Client: I have two sequences, an antibody Fv and the protein it should bind.
Target, an ABM domain-containing protein from Hyphomicrobiales: MFIAMNRFKVVKGEEAAFETVWSSRKTRLDEMNGFIAFRLLKGPEKEDHTLYSSHTTWASKEDFTAWTKSDQFRESHRNAGQPRATPMYLGHPEFEGFETVLSEANPHLPRQAAE
Starting antibody, heavy chain variable domain then light: VH: QVQLVQSGAEVKKPGSSVKVSCKASGYEFIFSYIHWVRQAPGQGLEWIGYINVLTDSTEYNQKFKDKATITADESTNTAYMELSSLRSEDTAVYYCARFGYDSAYWGQGTLVTVSS VL: DIQMTQSPSTLSASVGDRVTITCSASSSVVVVHWYQQKPGKAPKLLIYTTSKLQSGVPARFSGSGSGTEFTLTISSLQPDDFATYYCHQDYIYPWTFGQGTKVEVK
Where on the target does the antibody sit, and what holds it there?

Consultant: No laboratory measurements stand behind any of this: the structures and the binding effects alike are computational predictions. Residues are numbered sequentially along each chain, with H: and L: marking the antibody; anything without a prefix belongs to the target. In the model, the first two heavy-chain binding loops, CDR-H1 and CDR-H2, lie against a helix carrying Lys61, Phe64, Thr68, Lys69 and Phe73. H:Glu28 and H:Glu74 form salt bridges with Lys61 and Lys69, while H:Phe31 and H:Leu54 cover greasy surface. H:Tyr101 in CDR-H3 reaches a strand at Lys9 and Glu94. The light chain covers a loop around Pro87, Leu90 and Gly91, and His92 sits where the two chains meet.

Client: Start with CDR-H1. Claim: the H:Glu28→Asp/H:Tyr33→Ile variant and the starting design bind the target about equally. True or false?

Consultant: False; the variant is predicted to bind worse, so the starting design remains the running best. H:Asp28 keeps the salt bridge with Lys61. H:Tyr33 packs against His92 and Pro93, whereas H:Ile33 keeps only His92. Losing a broad aromatic ring there may be part of the cost, but the two mutations come together and neither can be blamed alone.

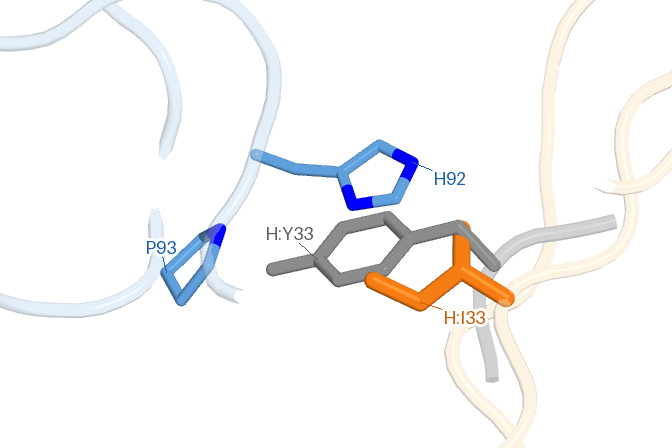
Close-up of H:Tyr33→Ile with target residues His92 and Pro93; the old side chain is gray, the new one orange and the target blue. These views use one predicted model apiece and draw its polar contacts as dashes; some don't hold up in repeat predictions, and the text doesn't count them.

Client: Next, CDR-H3. Can I order H:Gly100→Lys without worrying about losing binding?

Consultant: Yes, binding should improve by the prediction, and this variant becomes the running best. H:Gly100 has only a marginal contact with Glu94, and H:Lys100 has little more. The clearer gains are nearby: H:Phe31 now packs on Lys61, and H:Leu54 packs on Phe95 and makes a backbone hydrogen bond to Lys69. A positive charge near the negative Glu94 is a plausible help, though the contacts show no salt bridge here.

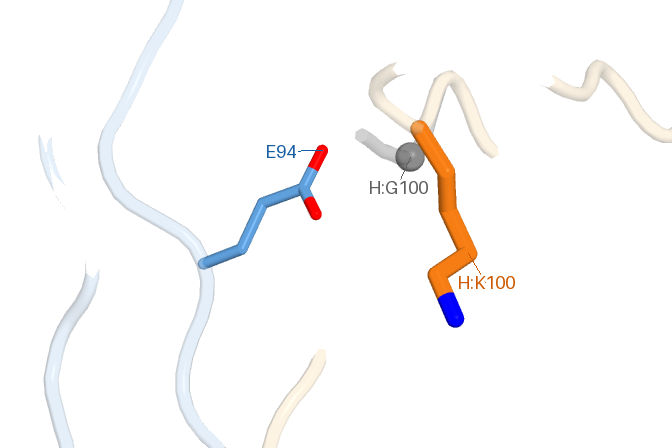
Close-up of H:Gly100→Lys with target residue Glu94.

Client: In CDR-H2, with H:Leu54→Glu, is binding to the target tightened or loosened?

Consultant: Loosened, and by a large margin, according to the model. The mutation is not carried forward. H:Leu54 packs on Phe64, Thr68 and Phe95, and its backbone hydrogen-bonds to Lys69. H:Glu54 keeps none of that and packs only on Phe73. A charged side chain probably fits this mostly greasy patch poorly, and no salt bridge with the nearby lysine appears in compensation.

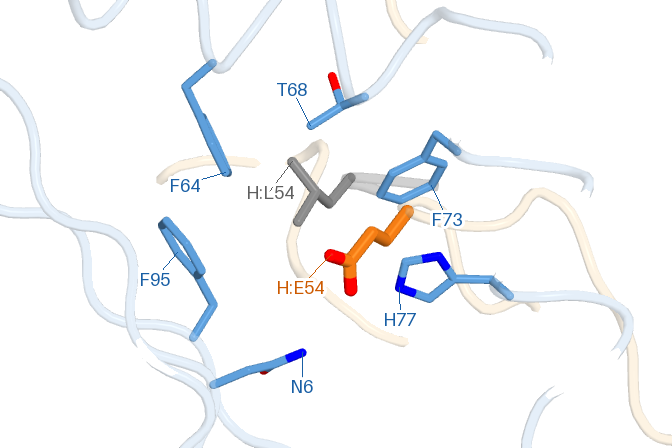
Close-up of H:Leu54→Glu with target residues Asn6, Phe64, Thr68, Phe73, His77 and Phe95.

Client: Over to the light chain, in CDR-L3. Claim: the L:Tyr93→Asn variant and the running best bind the target about equally. True or false?

Consultant: True, about equally, as far as the prediction can tell, so the running best is unchanged. L:Tyr93 only grazes Arg84 and Gly91, and L:Asn93 has no lasting contact at all. The likely reason is simple: the tyrosine contributes little here, so there is little to lose.

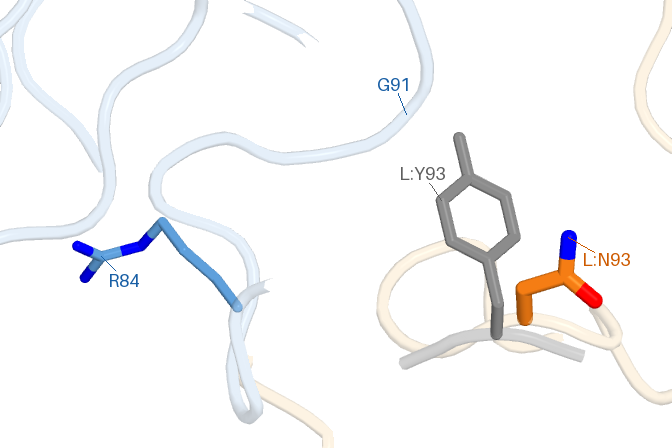
Close-up of L:Tyr93→Asn with target residues Arg84 and Gly91.

Client: Can I order H:Leu54→Ser/L:Asp90→Arg without worrying about losing binding?

Consultant: Yes, binding should hold steady in the prediction, but with no gain the running best stays. H:Ser54 gives up the leucine's packing and its backbone hydrogen bond, keeping slight contact with Thr68 and Phe73. L:Asp90 in CDR-L3 pairs backbone to backbone with Gly91 and packs on it; L:Arg90 retains only a faint touch. H:Phe31 also comes away from Lys61. Against that, H:His35 packs on His92, H:Lys100 packs on Glu94, and H:Tyr101 hydrogen-bonds to Asp48. Those gains may offset the losses, but the pair cannot show what either mutation does alone.

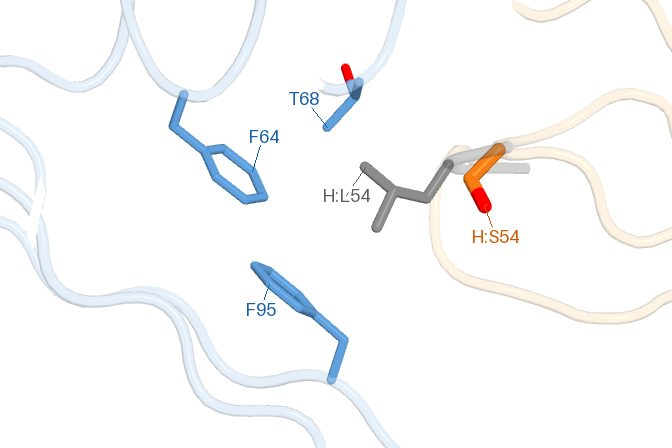
Close-up of H:Leu54→Ser with target residues Phe64, Thr68 and Phe95.

Client: Also in CDR-H2, with H:Asn52→Arg, is binding to the target tightened or loosened?

Consultant: Loosened, by the look of the model, so the mutation is dropped. H:Asn52 has no steady contact with the target, and H:Arg52 manages only weak ones with Asn6 and His77. Meanwhile H:Phe31 loses its packing on Lys61, and H:Leu54 loses both Phe64 and the backbone hydrogen bond to Lys69. The much larger arginine may be disturbing neighbors that were already doing useful work.

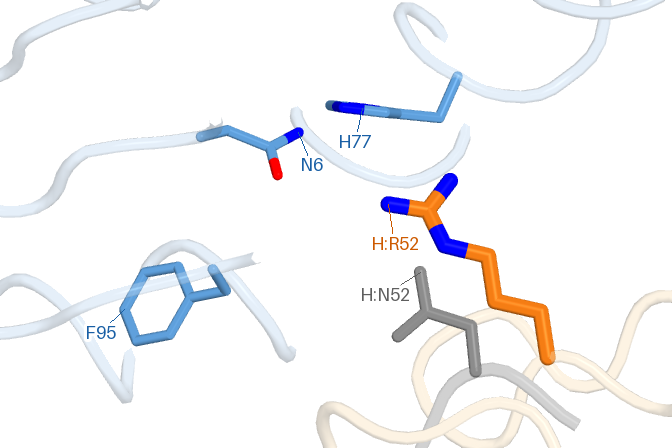
Close-up of H:Asn52→Arg with target residues Asn6, His77 and Phe95.

Client: What about CDR-L1? Claim: the L:Val31→Tyr variant and the running best bind the target about equally. True or false?

Consultant: False; the variant is expected to bind worse, and the running best keeps its valine. The new tyrosine packs on Asp48 and Leu90 just as the valine does, so the losses lie elsewhere. L:Val30 leaves Val11, the side chain of L:Tyr91 loses its hydrogen bond to the backbone of Pro87, and H:Leu54 loses its backbone bond to Lys69. The bigger ring perhaps crowds the surrounding contacts without adding any of its own.

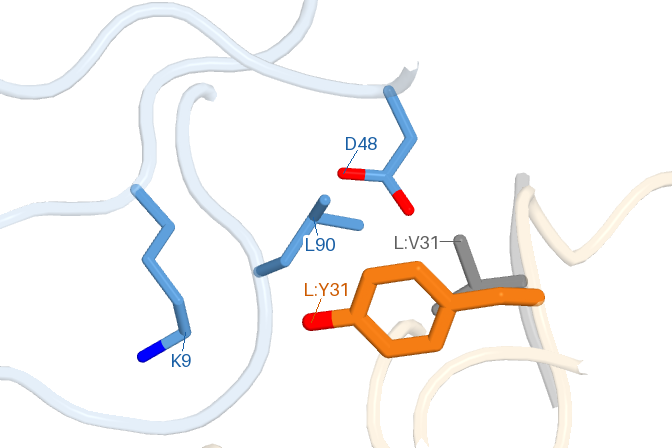
Close-up of L:Val31→Tyr with target residues Lys9, Asp48 and Leu90.

Client: One position along, can I order L:Val30→Ala without worrying about losing binding?

Consultant: No, binding likely drops in the prediction, and the running best is retained. L:Val30 packs on Val11 and Leu90, two greasy target residues. L:Ala30 loses Val11 and has only a slight contact with Leu90. The smaller side chain presumably leaves some of that greasy surface uncovered.

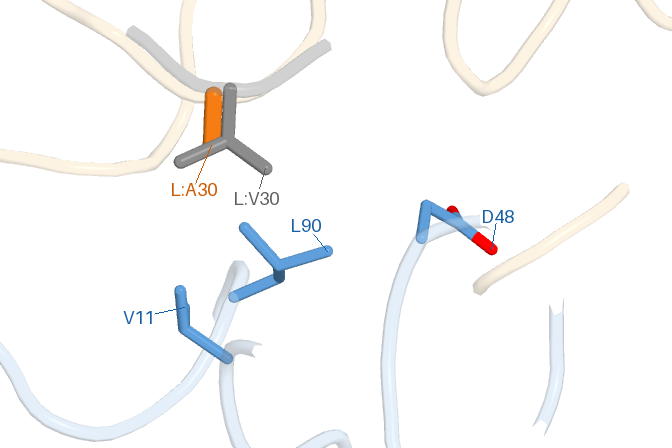
Close-up of L:Val30→Ala with target residues Val11, Asp48 and Leu90.

Client: Back in CDR-H2, with H:Asp56→Thr, is binding to the target tightened or loosened?

Consultant: Seemingly neither, on the computed result, and the running best carries on as it was. H:Asp56 sits at the fringe, just reaching Lys69, and H:Thr56 has no steady contact. H:Leu54 also loses its packing on Phe95 and its backbone hydrogen bond to Lys69. The contacts alone would suggest a cost, so they don't explain why binding is predicted to hold.

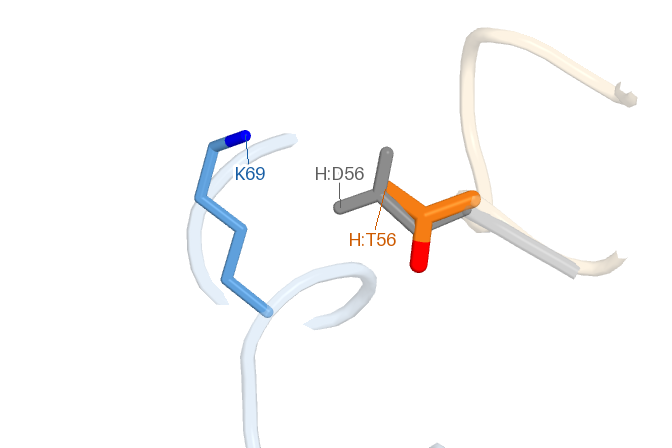
Close-up of H:Asp56→Thr with target residue Lys69.

Client: CDR-L2 hasn't come up yet. Claim: the L:Ser51→Ile variant and the running best bind the target about equally. True or false?

Consultant: True, about equally in the prediction, which leaves the running best in place. L:Ser51 makes only passing contact with Glu47, and L:Ile51 makes none that lasts. A greasy side chain probably has little to gain beside a charged glutamate.

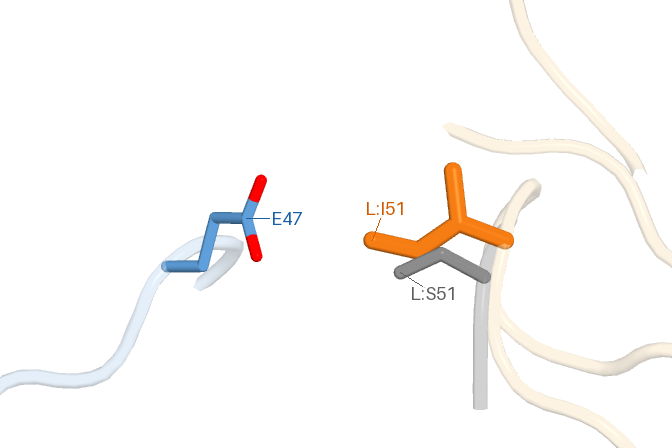
Close-up of L:Ser51→Ile with target residue Glu47.

Client: And at the same position, can I order L:Ser51→Gly without worrying about losing binding?

Consultant: Yes, binding should hold steady, the model suggests, though the running best does not change. L:Gly51 has no side chain and loses the faint contact with Glu47. Since neither a bulky replacement nor a bare one shifts the prediction, this position probably matters little to the interface.

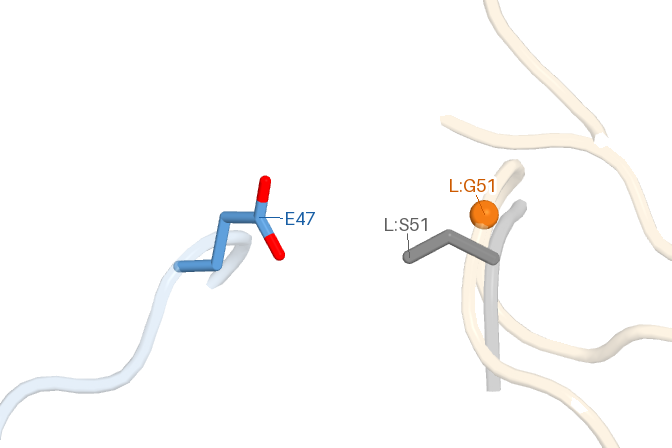
Close-up of L:Ser51→Gly with target residue Glu47.

Client: With H:Phe31→Tyr/H:Tyr101→Trp, is binding to the target tightened or loosened?

Consultant: Tightened, by the look of the prediction, and this variant becomes the running best. In CDR-H1, H:Phe31 packs on Lys61 and Phe95; H:Tyr31 packs on Phe64 and Phe95. In CDR-H3, H:Tyr101 packs on Lys9 and His49. H:Trp101 leaves His49 but covers Arg7, Phe8, Lys9, Leu51 and Glu94, and its side chain hydrogen-bonds to the backbone of His92. The existing backbone bond to Glu94 survives, and H:Lys100 now packs on Glu94. There are losses too: H:Leu54 leaves Phe95, and L:Lys52 gives up a salt bridge with Glu47. The larger tryptophan surface is a likely contributor, but the mutations are not tested separately.

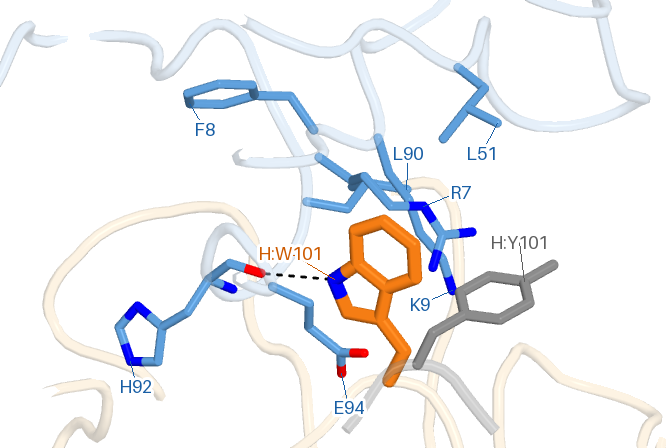
Close-up of H:Tyr101→Trp with target residues Arg7, Phe8, Lys9, Leu51, Leu90, His92 and Glu94.

Client: Claim: the H:Tyr31→Leu/H:Tyr33→Asp variant and the running best bind the target about equally. True or false?

Consultant: False; the variant is predicted to bind far worse, so both tyrosines stay. In the running best, H:Tyr31 packs on Phe64 and Phe95, and H:Tyr33 packs on His92. For the variant, the model settles on no reliable placement against the target, so its new contacts can't be read. Removing two aromatic rings and adding a negative charge could plausibly do this, but the shares of the two mutations are unknown.

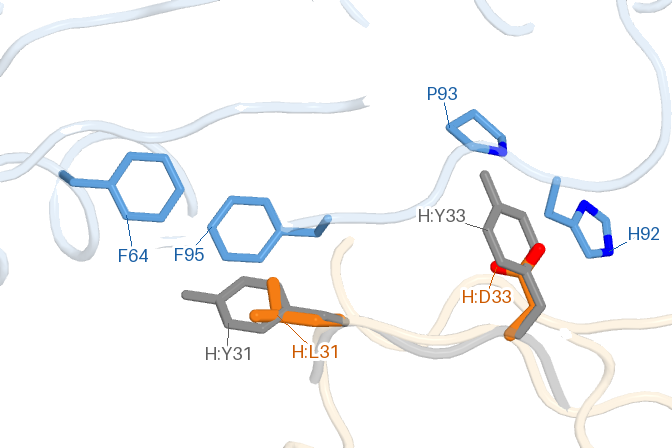
Close-up of H:Tyr31→Leu/H:Tyr33→Asp, with the variant laid onto the earlier design's pose, and target residues Phe64, His92, Pro93 and Phe95.

Client: Returning to CDR-L3, can I order L:Asp90→Glu without worrying about losing binding?

Consultant: Yes, binding should improve according to the prediction, and the mutation joins the running best. L:Glu90 keeps the backbone-to-backbone hydrogen bond with Gly91 but not the packing that L:Asp90 has there. The negative charge is kept on a slightly longer side chain. Nothing in the contacts accounts for the gain.

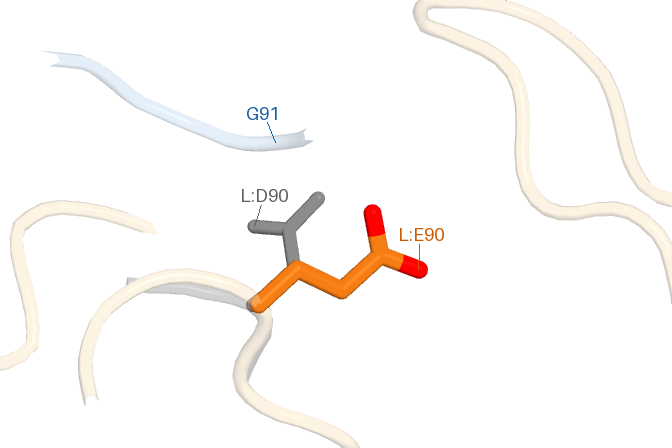
Close-up of L:Asp90→Glu with target residue Gly91.

Client: With H:Tyr33→Leu by itself, is binding to the target tightened or loosened?

Consultant: Loosened, and heavily, in the model's view; the running best keeps its tyrosine. H:Tyr33 packs on His92 and Pro93, while H:Leu33 keeps His92 and loses Pro93. Here the change stands alone, so the predicted loss belongs to this position. Greasiness is evidently not enough, and the aromatic ring seems to matter.

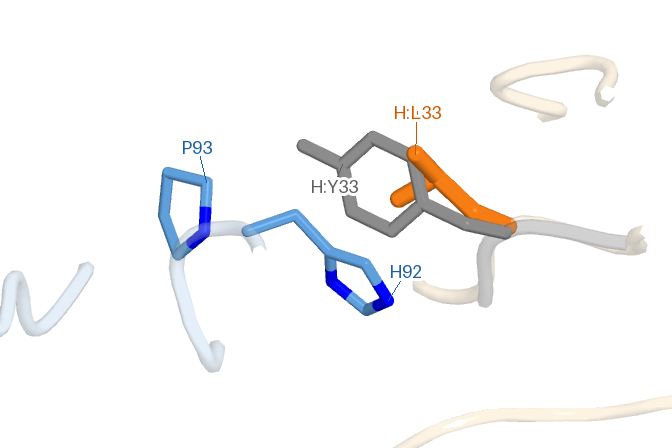
Close-up of H:Tyr33→Leu with target residues His92 and Pro93.

Client: Which design is the overall best, then?

Consultant: The one carrying H:Phe31→Tyr, H:Gly100→Lys, H:Tyr101→Trp and L:Asp90→Glu. It is predicted to bind far better than the starting design, though whether it really binds is unknown.
Final antibody, heavy chain variable domain then light: VH: QVQLVQSGAEVKKPGSSVKVSCKASGYEFIYSYIHWVRQAPGQGLEWIGYINVLTDSTEYNQKFKDKATITADESTNTAYMELSSLRSEDTAVYYCARFKWDSAYWGQGTLVTVSS VL: DIQMTQSPSTLSASVGDRVTITCSASSSVVVVHWYQQKPGKAPKLLIYTTSKLQSGVPARFSGSGSGTEFTLTISSLQPDDFATYYCHQEYIYPWTFGQGTKVEVK

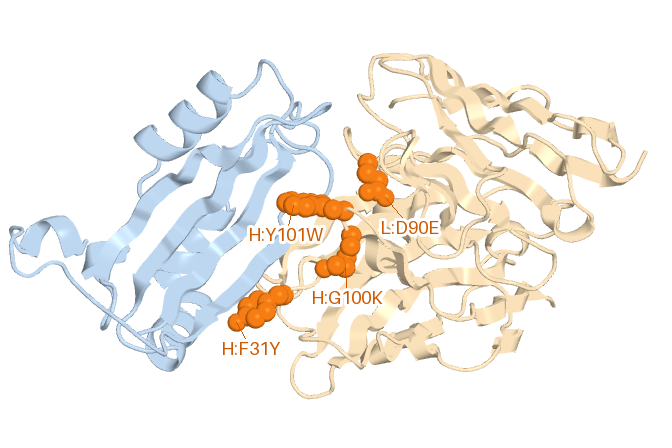
The whole final complex, with the target in pale blue, the antibody in pale orange and the side chains that differ from the start as orange spheres.

Client: What does this target want from a binder?

Consultant: The predictions favor aromatic side chains in the heavy chain. H:Tyr33, against His92 and Pro93, is the clearest case: leucine alone costs a great deal. H:Tyr31 against Phe64 and Phe95, and H:Trp101 across the strand residues, belong to the best design, but their separate contributions remain unproven.

Charge should match its surroundings. H:Lys100 helps on its own, and in the final model it forms a salt bridge with Glu94. H:Glu28 and H:Glu74 meet Lys61 and Lys69, and H:Glu59 meets Arg84. At H:54, beside Thr68 and Phe73, avoid glutamate. Leucine is a sound choice but perhaps not essential, since serine holds steady when paired with L:Asp90→Arg.

On the light chain, the predictions favor compact, greasy valines at L:30 and L:31, near Leu90 and Asp48: alanine is too small at the first, tyrosine unhelpful at the second. Glutamate is preferred over aspartate at L:90, for reasons the contacts leave open. L:Tyr91, L:Ile92 and L:Trp95 cover the loop from Pro87 to His92 and are untested, so keeping them is the cautious choice.

Avoid a bulky arginine at H:52, where it appears to unsettle its neighbors. The changes tried at H:56, L:51 and L:93 make little predicted difference, so those positions offer freedom rather than affinity.